The target is the LppP/LprE lipoprotein from Kribbella.

Target sequence: MRKVLIMAVATSAMVVACGNESTSGGQPSMTPSTSSSSEPATPSGGLVEQAKADLVKRLGVDAAAIKVISSAEVTWPDGSLGCPEPGMRYAQMLVNGNRTVLEVDGKQYAYHSSAHRAPFLCEHPTPSVR

Starting minibinder sequence: SDPILEEILRIIEFLLRNAGRSFEELDPYYQRALRLMVRYLRRNGLEEYPEYMQFSFDPDKVREDLERFRRYFRRLRQ

This is the structural model for those sequences.
């Protein structure tokens, strides 16, 4: 029964992050400040919380037992969103999305998403294009 | 009406009539339907659905997918 095709309309918060305003403070070097956020897990707003909520429901654990390993924007190679299943044919298109990796009791759980699809648990993830 | 939309519907109807054939035999038609559906949706600013364009080769599910897409694209035909 696959009746839940309707994504809830998540109206965006367009938050203009004034990240780098290098107004000549004696540091002339202009480097892209968004080099990488892989050191500590950097949660991507609602997506991490949605993934945690799903994992709480699936495992019956407290949210406090869930460690966020990573959450990053990715580009998926096709409509499978990095989670292809055997016996499926997917639209051949690049899709921007997110991968959130959670950990409980030493086991990792990958949650994949796109702009139009809420995070879902992917049991056999494949690499993103980037 | 849009020729791409009409071709999408034509392929869907063909696939529904032939759903008992093997997926290997019909795969080129599924591939063409997917390409046209994505192309149509992108050209018309309907980005919400392109990543949902997929087919399961499970016999029961593929019929459900075809019927769902037929209903959806028929409504877009106007």
């Amino acid at each position: 029964m696959r009746k839940v095709l309707i994504m809830a309309v998540a109206t965006s918060a367009m938050v203009v992050a004034c990240g780098n305003e290098s107004t000549s403070g004696g540091q002339p070097s202009m480097t892209p400040s968004t080099s990488s956020s892989s050191e500590p897990a950097t949660p991507s707003g609602g997506l991490v919380e949605q993934a945690k909520a799903d994992l709480v429901k699936r495992l019956g654990v407290d949210a406090a037992a869930i460690k966020v390993i990573s959450s990053a924007e990715v580009t998926w190679p096709d409509g499978s969103l990095g989670c292809p299943e055997p016996g499926m044919r997917y639209a051949q298109m690049l899709v921007n999305g997110n991968r959130t990796v959670l950990e409980v009791d030493g086991k990792q759980y990958a949650y994949h998403s796109s702009a139009h699809r809420a995070p879902f648990l992917c049991e056999h993830p494949t690499p993103s294009v980037r | 009406s849009d020729p791409i939309l009409e071709e999408i519907l034509r392929i869907i109807e063909f696939l529904l009539r032939n759903a008992g054939r093997s997926f290997e035999e019909l795969d080129p038609y599924y591939q063409r339907a997917l390409r046209l559906m994505v192309r149509y949706l992108r050209r018309n600013g309907l980005e919400e659905y392109p990543e949902y364009m997929q087919f399961s080769f499970d016999p029961d599910k593929v019929r459900e997918d075809l019927e769902r897409f037929r209903r959806y694209f028929r409504r877009l035909r106007q």

Every structure and every effect on binding described here came from computation, not from experiment.

In trial 1, the combination of Y49P, F57S, V62A and F69V was likely a large improvement. The starting design had no reliable predicted placement on the target, whereas this one did. In the binder's loop, P49 lay against target A91, M93 and V95, a nonpolar patch suited to a proline ring. Farther along that loop, S57 nestled against target G87, hydrogen bonding to its backbone through both main chain and side chain. Glycine has no side chain, so a small polar residue can approach it closely. A62 and V69, in helix 3, made no lasting target contact. No single mutation could be credited, and all four were carried forward as the template.

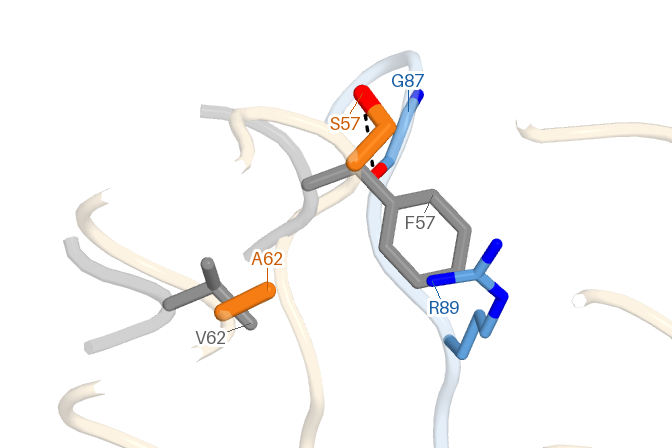
F57S and V62A near target G87 and R89, with old side chains in gray, new ones in orange and target residues in blue. Each close-up shows one of several predicted models, with close polar atoms joined by dashes; the discussion ignores those that don't recur across predictions.

What was modeled in trial 2 was E48H, and it appeared to impair binding to the target. The template's loop glutamate had rested on target V95 and H116 and hydrogen bonded to S114 and H116. Histidine only grazed H116, and binder P49 and E51 also lost contacts. Binder E47 moved against H116 and binder M53 formed a backbone hydrogen bond with target A91, evidently without making up the loss. The ring probably could not reproduce the reach and hydrogen bonding of the carboxylate, and E48 stayed.

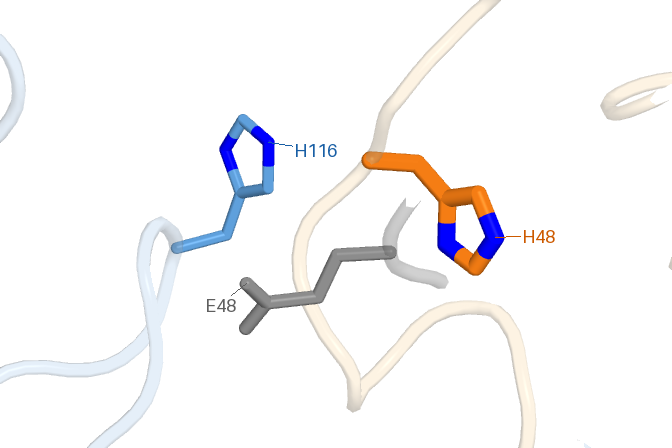
E48H beside target H116, with the old binder laid onto the new pose.

Introduced into the binder's loop in trial 3, E48Y, F55E, S56V and S57Q gave a predicted affinity that was severely compromised. No dependable complex remained. Besides the bonds made by E48, the template had backbone hydrogen bonds from F55 and S56 to target R89, and from S57 to target G87. Side chains can disturb such bonds by changing the shape a loop prefers, though the damage could not be assigned to one mutation. The template was kept.

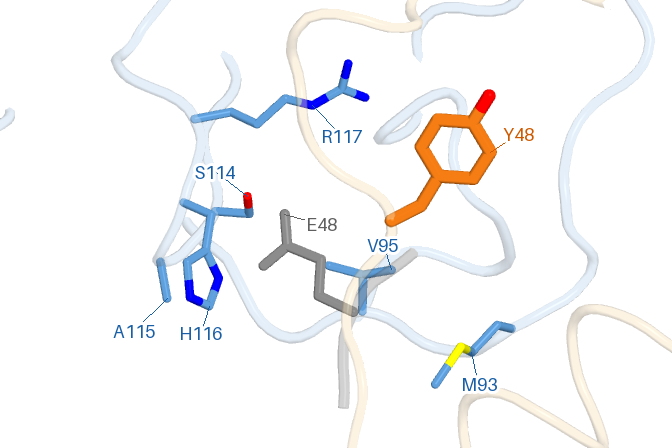
E48Y laid onto the earlier pose, among target M93, V95 and S114 to R117.

In trial 4, it seemed that P49Y, Q54G, S57F and P59E left predicted affinity for the target much lower. The binder no longer settled into a credible position. Two mutations restored the starting aromatic residues where proline and serine had fitted closely. Q54G removed a loop side chain that lay on target M88 and Y90, while P59, in helix 3, had had no regular contact to lose. Crowding and a floppier loop were both plausible causes, and none of the four was retained.

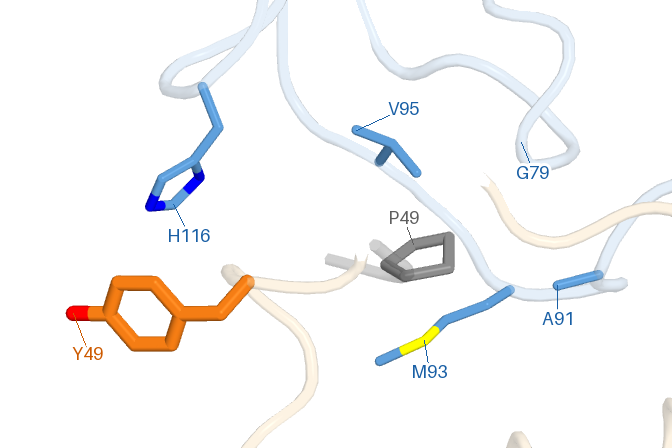
P49Y laid onto the earlier pose, near target G79, A91, M93, V95 and H116.

The computed outcome of Y30F, L34F, E47G and S57F in trial 5 was a large loss of binding. In helix 2 of the template, Y30 had leaned on target R89, and L34 on R89, Y90 and A91. The loop residue E47 had only brushed target M93 and L94. The variant had no trustworthy pose and was dropped. Larger rings at 34 and 57 may have obstructed the fit, but neither was tested alone here.

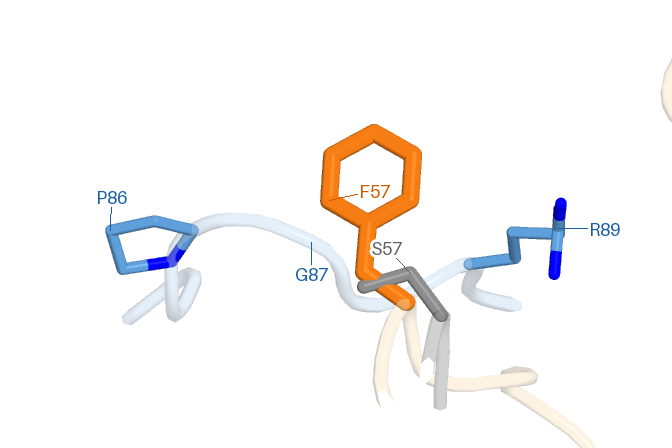
S57F laid onto the earlier pose, beside target P86, G87 and R89.

In trial 6, Y30R alone was likely a major setback. The helix 2 tyrosine had lain against target R89, and with arginine in its place no convincing complex was predicted. An aromatic ring can sit comfortably against arginine, whereas a second arginine brings like charges together. Repulsion was therefore a reasonable explanation, and the template kept Y30.

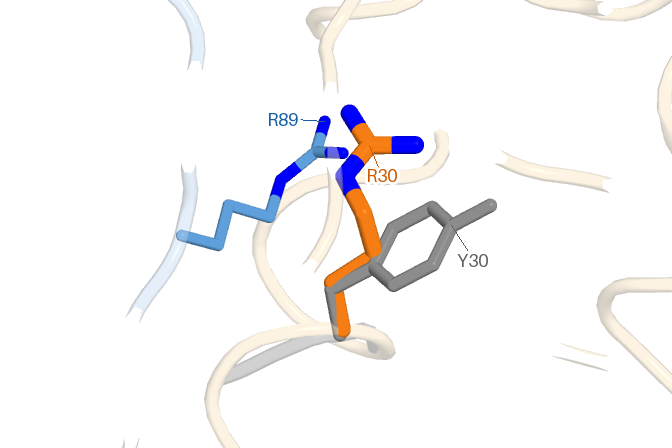
Y30R laid onto the earlier pose, next to target R89.

What was modeled in trial 7 was D65N, and it appeared to enhance binding to the target greatly. Neither the aspartate nor the asparagine at this helix 3 position touched the target consistently. Elsewhere, binder V38 gained contact with target Q92, binder E48 switched its hydrogen bond from the side chain of target H116 to its backbone, and binder Y30 left target R89. These small shifts did not explain so large a gain, although removing a charge might have affected how the binder's own fold settled. N65 became part of the template.

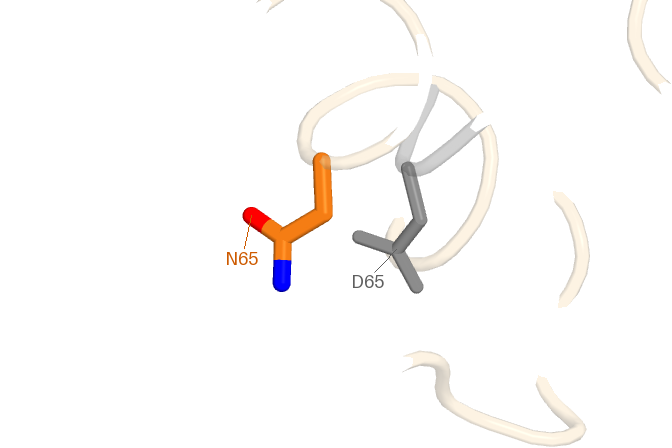
D65N, with no target residue close enough to be drawn.

Introduced together in trial 8, F23Q, E48D, E51Q and S56D gave a modeled affinity that was badly compromised. The binder's placement became uncertain, and the template stood. F23, in helix 2, had lain on target R89, the loop residue E51 had lain on target R117, and S56 had only lightly touched target G87 and M88. E51Q removed a negative charge beside an arginine. E48D kept its charge but shortened the side chain, perhaps too much to reach target S114 and H116. Any of these changes could have contributed.

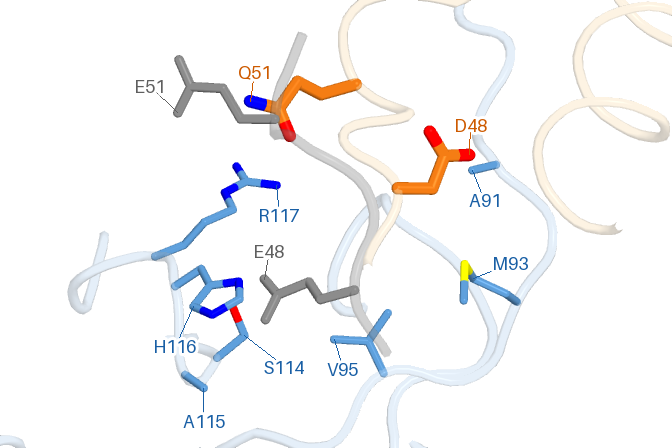
E48D and E51Q laid onto the earlier pose, near target A91, M93, V95 and S114 to R117.

In trial 9, it seemed that L34P, L41Q, P49Q and E51D left predicted affinity far lower. No reliable pose emerged, and the set was discarded. Proline within a helix lacks the backbone NH needed for helical hydrogen bonding, so L34P risked distorting helix 2 as well as losing the leucine's contacts. Glutamines replaced P49, which had rested on target A91 and M93, and L41, which had skimmed M93 from helix 2. E51D shortened the side chain facing target R117. Their separate effects remained unknown.

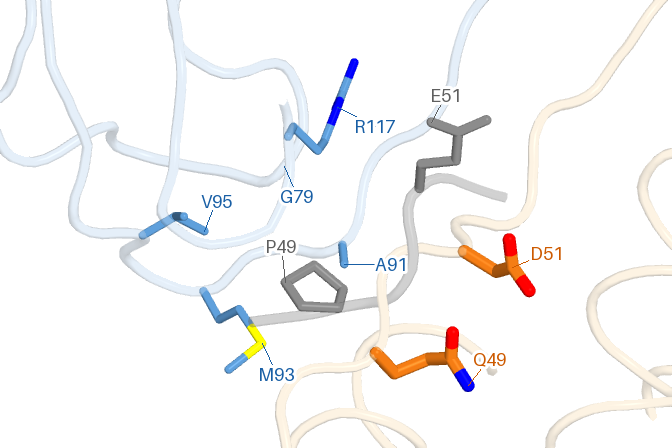
P49Q and E51D laid onto the earlier pose, near target G79, A91, M93, V95 and R117.

The predicted outcome of P49L in trial 10 was a loss of binding to the target. Leucine kept the proline's contacts with target A91 and M93 and also reached V95. Its binder neighbor E48, however, came off V95 and lost its hydrogen bonds to target S114 and the H116 backbone, bonding to the H116 side chain instead. This suggested that proline, compact and rigid, helped hold the loop so that E48 was well placed. Extra nonpolar contact did not compensate, and P49 stayed.

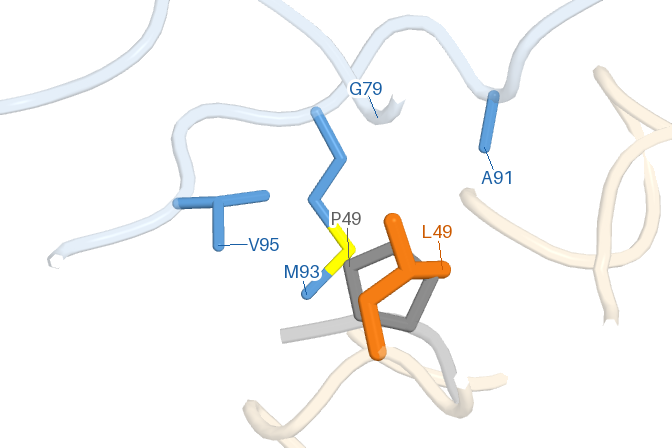
P49L near target G79, A91, M93 and V95, with the old binder laid onto the new pose.

In trial 11, the combination of E13D, M53N, S56Q and S57F was likely a serious setback. It yielded no well-defined complex and was not adopted. E13, in helix 1, had made no persistent target contact, and the loop residues M53 and S56 had made only marginal ones. S57, hydrogen bonded to target G87, had the most to lose. That made S57F the natural suspect, although the other mutations could have altered the binder's shape.

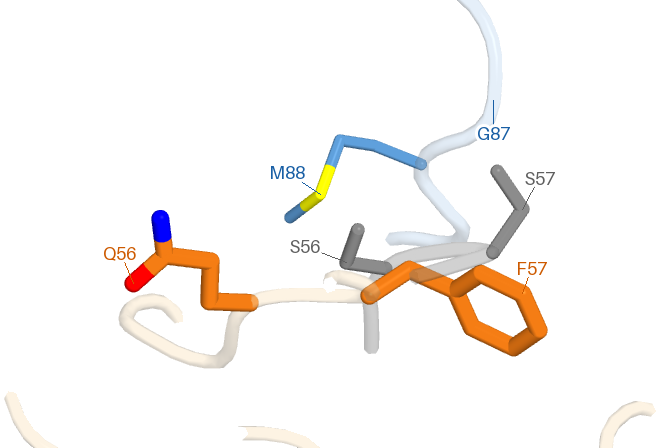
S57F and S56Q laid onto the earlier pose, beside target G87 and M88.

What was modeled in trial 12 was F55K, and it appeared to impair binding severely. In the template, this loop residue held the target through a backbone hydrogen bond with R89. Lysine has the same backbone groups, yet the variant had no dependable pose. The phenyl ring may have supported the loop's shape, or the new positive charge may have been unwelcome near R89. F55 was retained, a reminder that a side chain can matter even where the contact runs through the backbone.

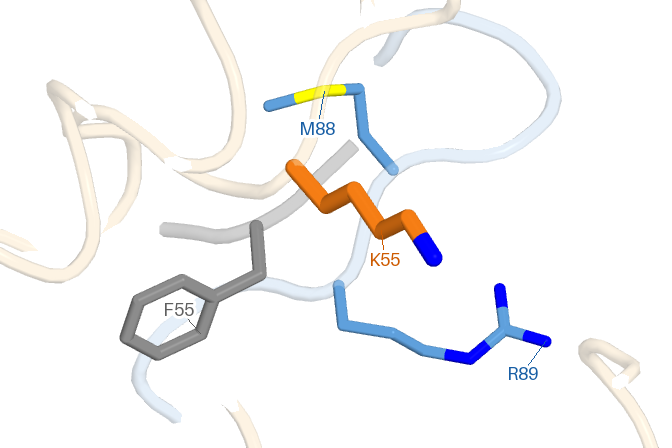
F55K laid onto the earlier pose, near target M88 and R89.

Introduced into helix 2 in trial 13, L34N gave a computed affinity that was heavily compromised. Leucine had covered target R89, Y90 and A91, and with asparagine the binder found no secure placement. The two side chains have similar branching, but asparagine is shorter, polar and less suited to a helix. Nonpolar packing thus seemed important here, and L34 remained.

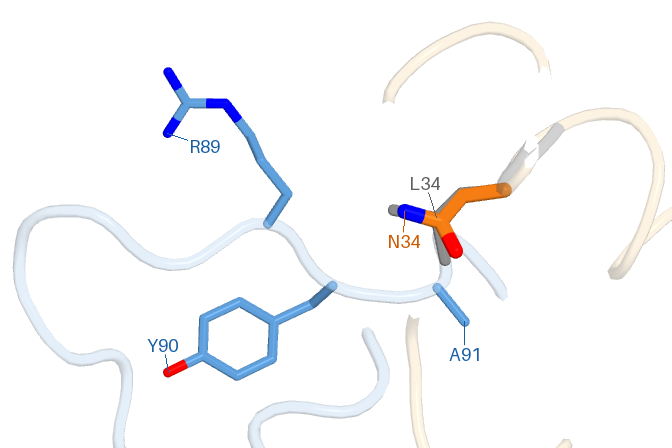
L34N laid onto the earlier pose, against target R89, Y90 and A91.

In trial 14, it seemed that D27L, V38E, L41V and E51F left modeled affinity much lower. Again there was no credible complex, and the template was unchanged. D27L removed a salt bridge from helix 2 to target R89, and E51F removed the acid beside target R117. V38E put a charge where helix 2 had pressed on target A91, Q92 and M93, while L41V shortened a side chain at the edge of M93. Several changes ran against the local chemistry, so none could be singled out.

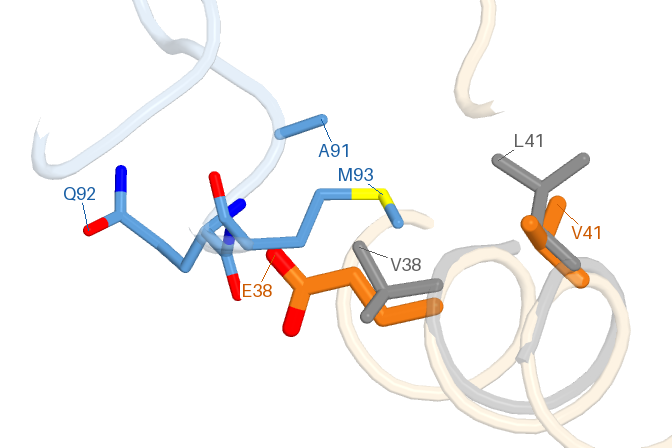
V38E and L41V laid onto the earlier pose, near target A91, Q92 and M93.

The predicted outcome of L34W in trial 15 was a large loss of binding. Tryptophan still touched target Y90 and A91 but not R89, and the binder shifted. Binder Q31 gained hydrogen bonds to the backbone of target Y90 and Q92, while binder V38 came off A91 and Q92, and binder E48 off target V95. The bulky ring probably displaced its neighbors. Taken with L34N, this suggested that the site needed the right size as well as nonpolar character, and leucine was kept.

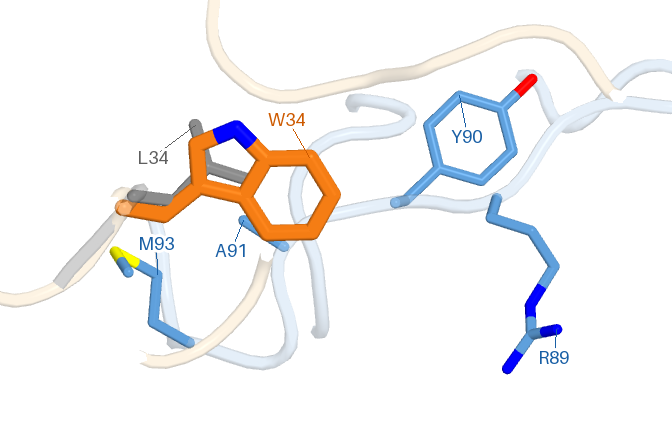
L34W near target R89, Y90, A91 and M93, with the old binder laid onto the new pose.

In trial 16, the loop mutations P49Y, E51Q, S56Q and S57F were together likely a major setback. Like the starting design, which also had Y49 and F57, the variant lacked a reliable pose, and it was set aside. The template's close fits at target A91, M93 and G87 may not have tolerated aromatic rings. However, the acid facing target R117 and the serine at 56 had also changed, so the cause was not isolated.

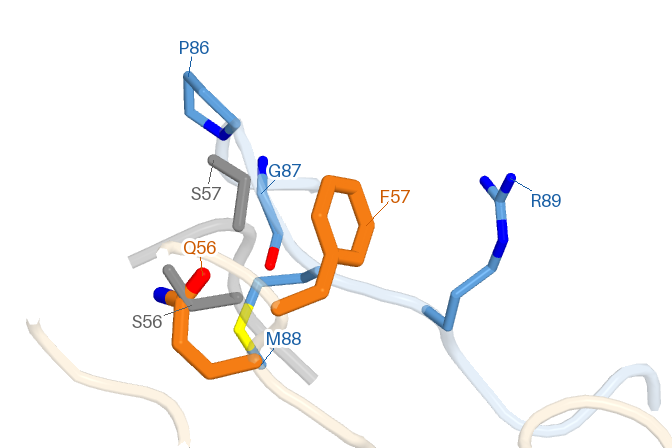
S57F and S56Q near target P86, G87, M88 and R89.

What was modeled in trial 17 was E48V, and it appeared to weaken binding greatly. Valine still touched target H116, but it did not reach V95 and had no side-chain group for hydrogen bonding. The binder shifted, with V38 and P49 both leaving target A91. New contacts from binder M53 to the A91 backbone and from binder S56 to target M88 did not offset this. As with E48H, losing the carboxylate seemed to unsettle the surrounding interface, and E48 stayed.

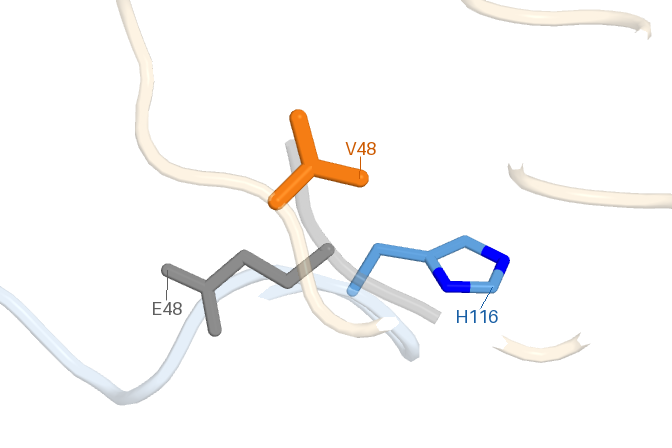
E48V beside target H116, with the old binder laid onto the new pose.

The best design overall was the template from trial 7, carrying Y49P, F57S, V62A, D65N and F69V. It had a confidently modeled interface and was predicted to bind far better than the starting design.

Final sequence: SDPILEEILRIIEFLLRNAGRSFEELDPYYQRALRLMVRYLRRNGLEEPPEYMQFSSDPDKARENLERVRRYFRRLRQ

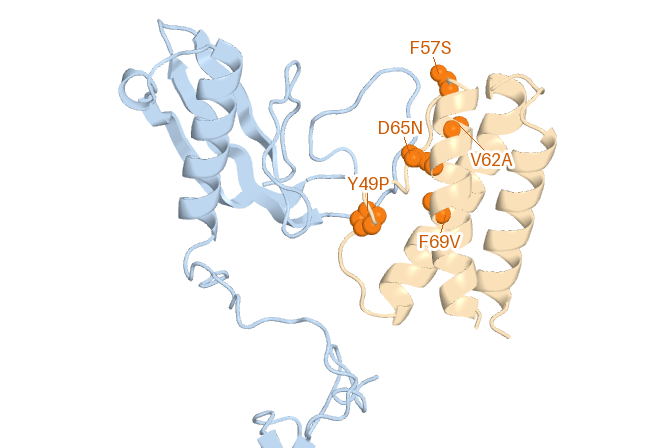
The whole final complex, with the target in pale blue, the binder in pale orange and side chains that differ from the start as orange spheres.

The predictions favored a binder that met the target's loop from G87 to M93 with both helix 2 and its own loop. On the helix, this meant aromatic F23 and acidic D27 at target R89, a medium-sized nonpolar L34 across R89 to A91, and a small nonpolar V38 over A91 to M93. In the binder's loop, it meant a glutamate at 48 reaching target V95, S114 and H116, a proline at 49 against A91 and M93, and E51 beside R117. Q54 lay on target M88 and Y90, F55 paired its backbone with R89, and a small polar S57 bonded to G87. Away from the interface, asparagine was favored over aspartate at 65, for reasons the contacts left open.

Single mutations supported the preferences at 34, 48, 49 and 55, while those at 23, 27, 38, 51, 54 and 57 rested on contacts and combined changes. The predictions argued against positive charge at 30 or 55 near target R89, polar or oversized residues at 34, replacing the glutamate at 48, and larger side chains at 49 and probably 57.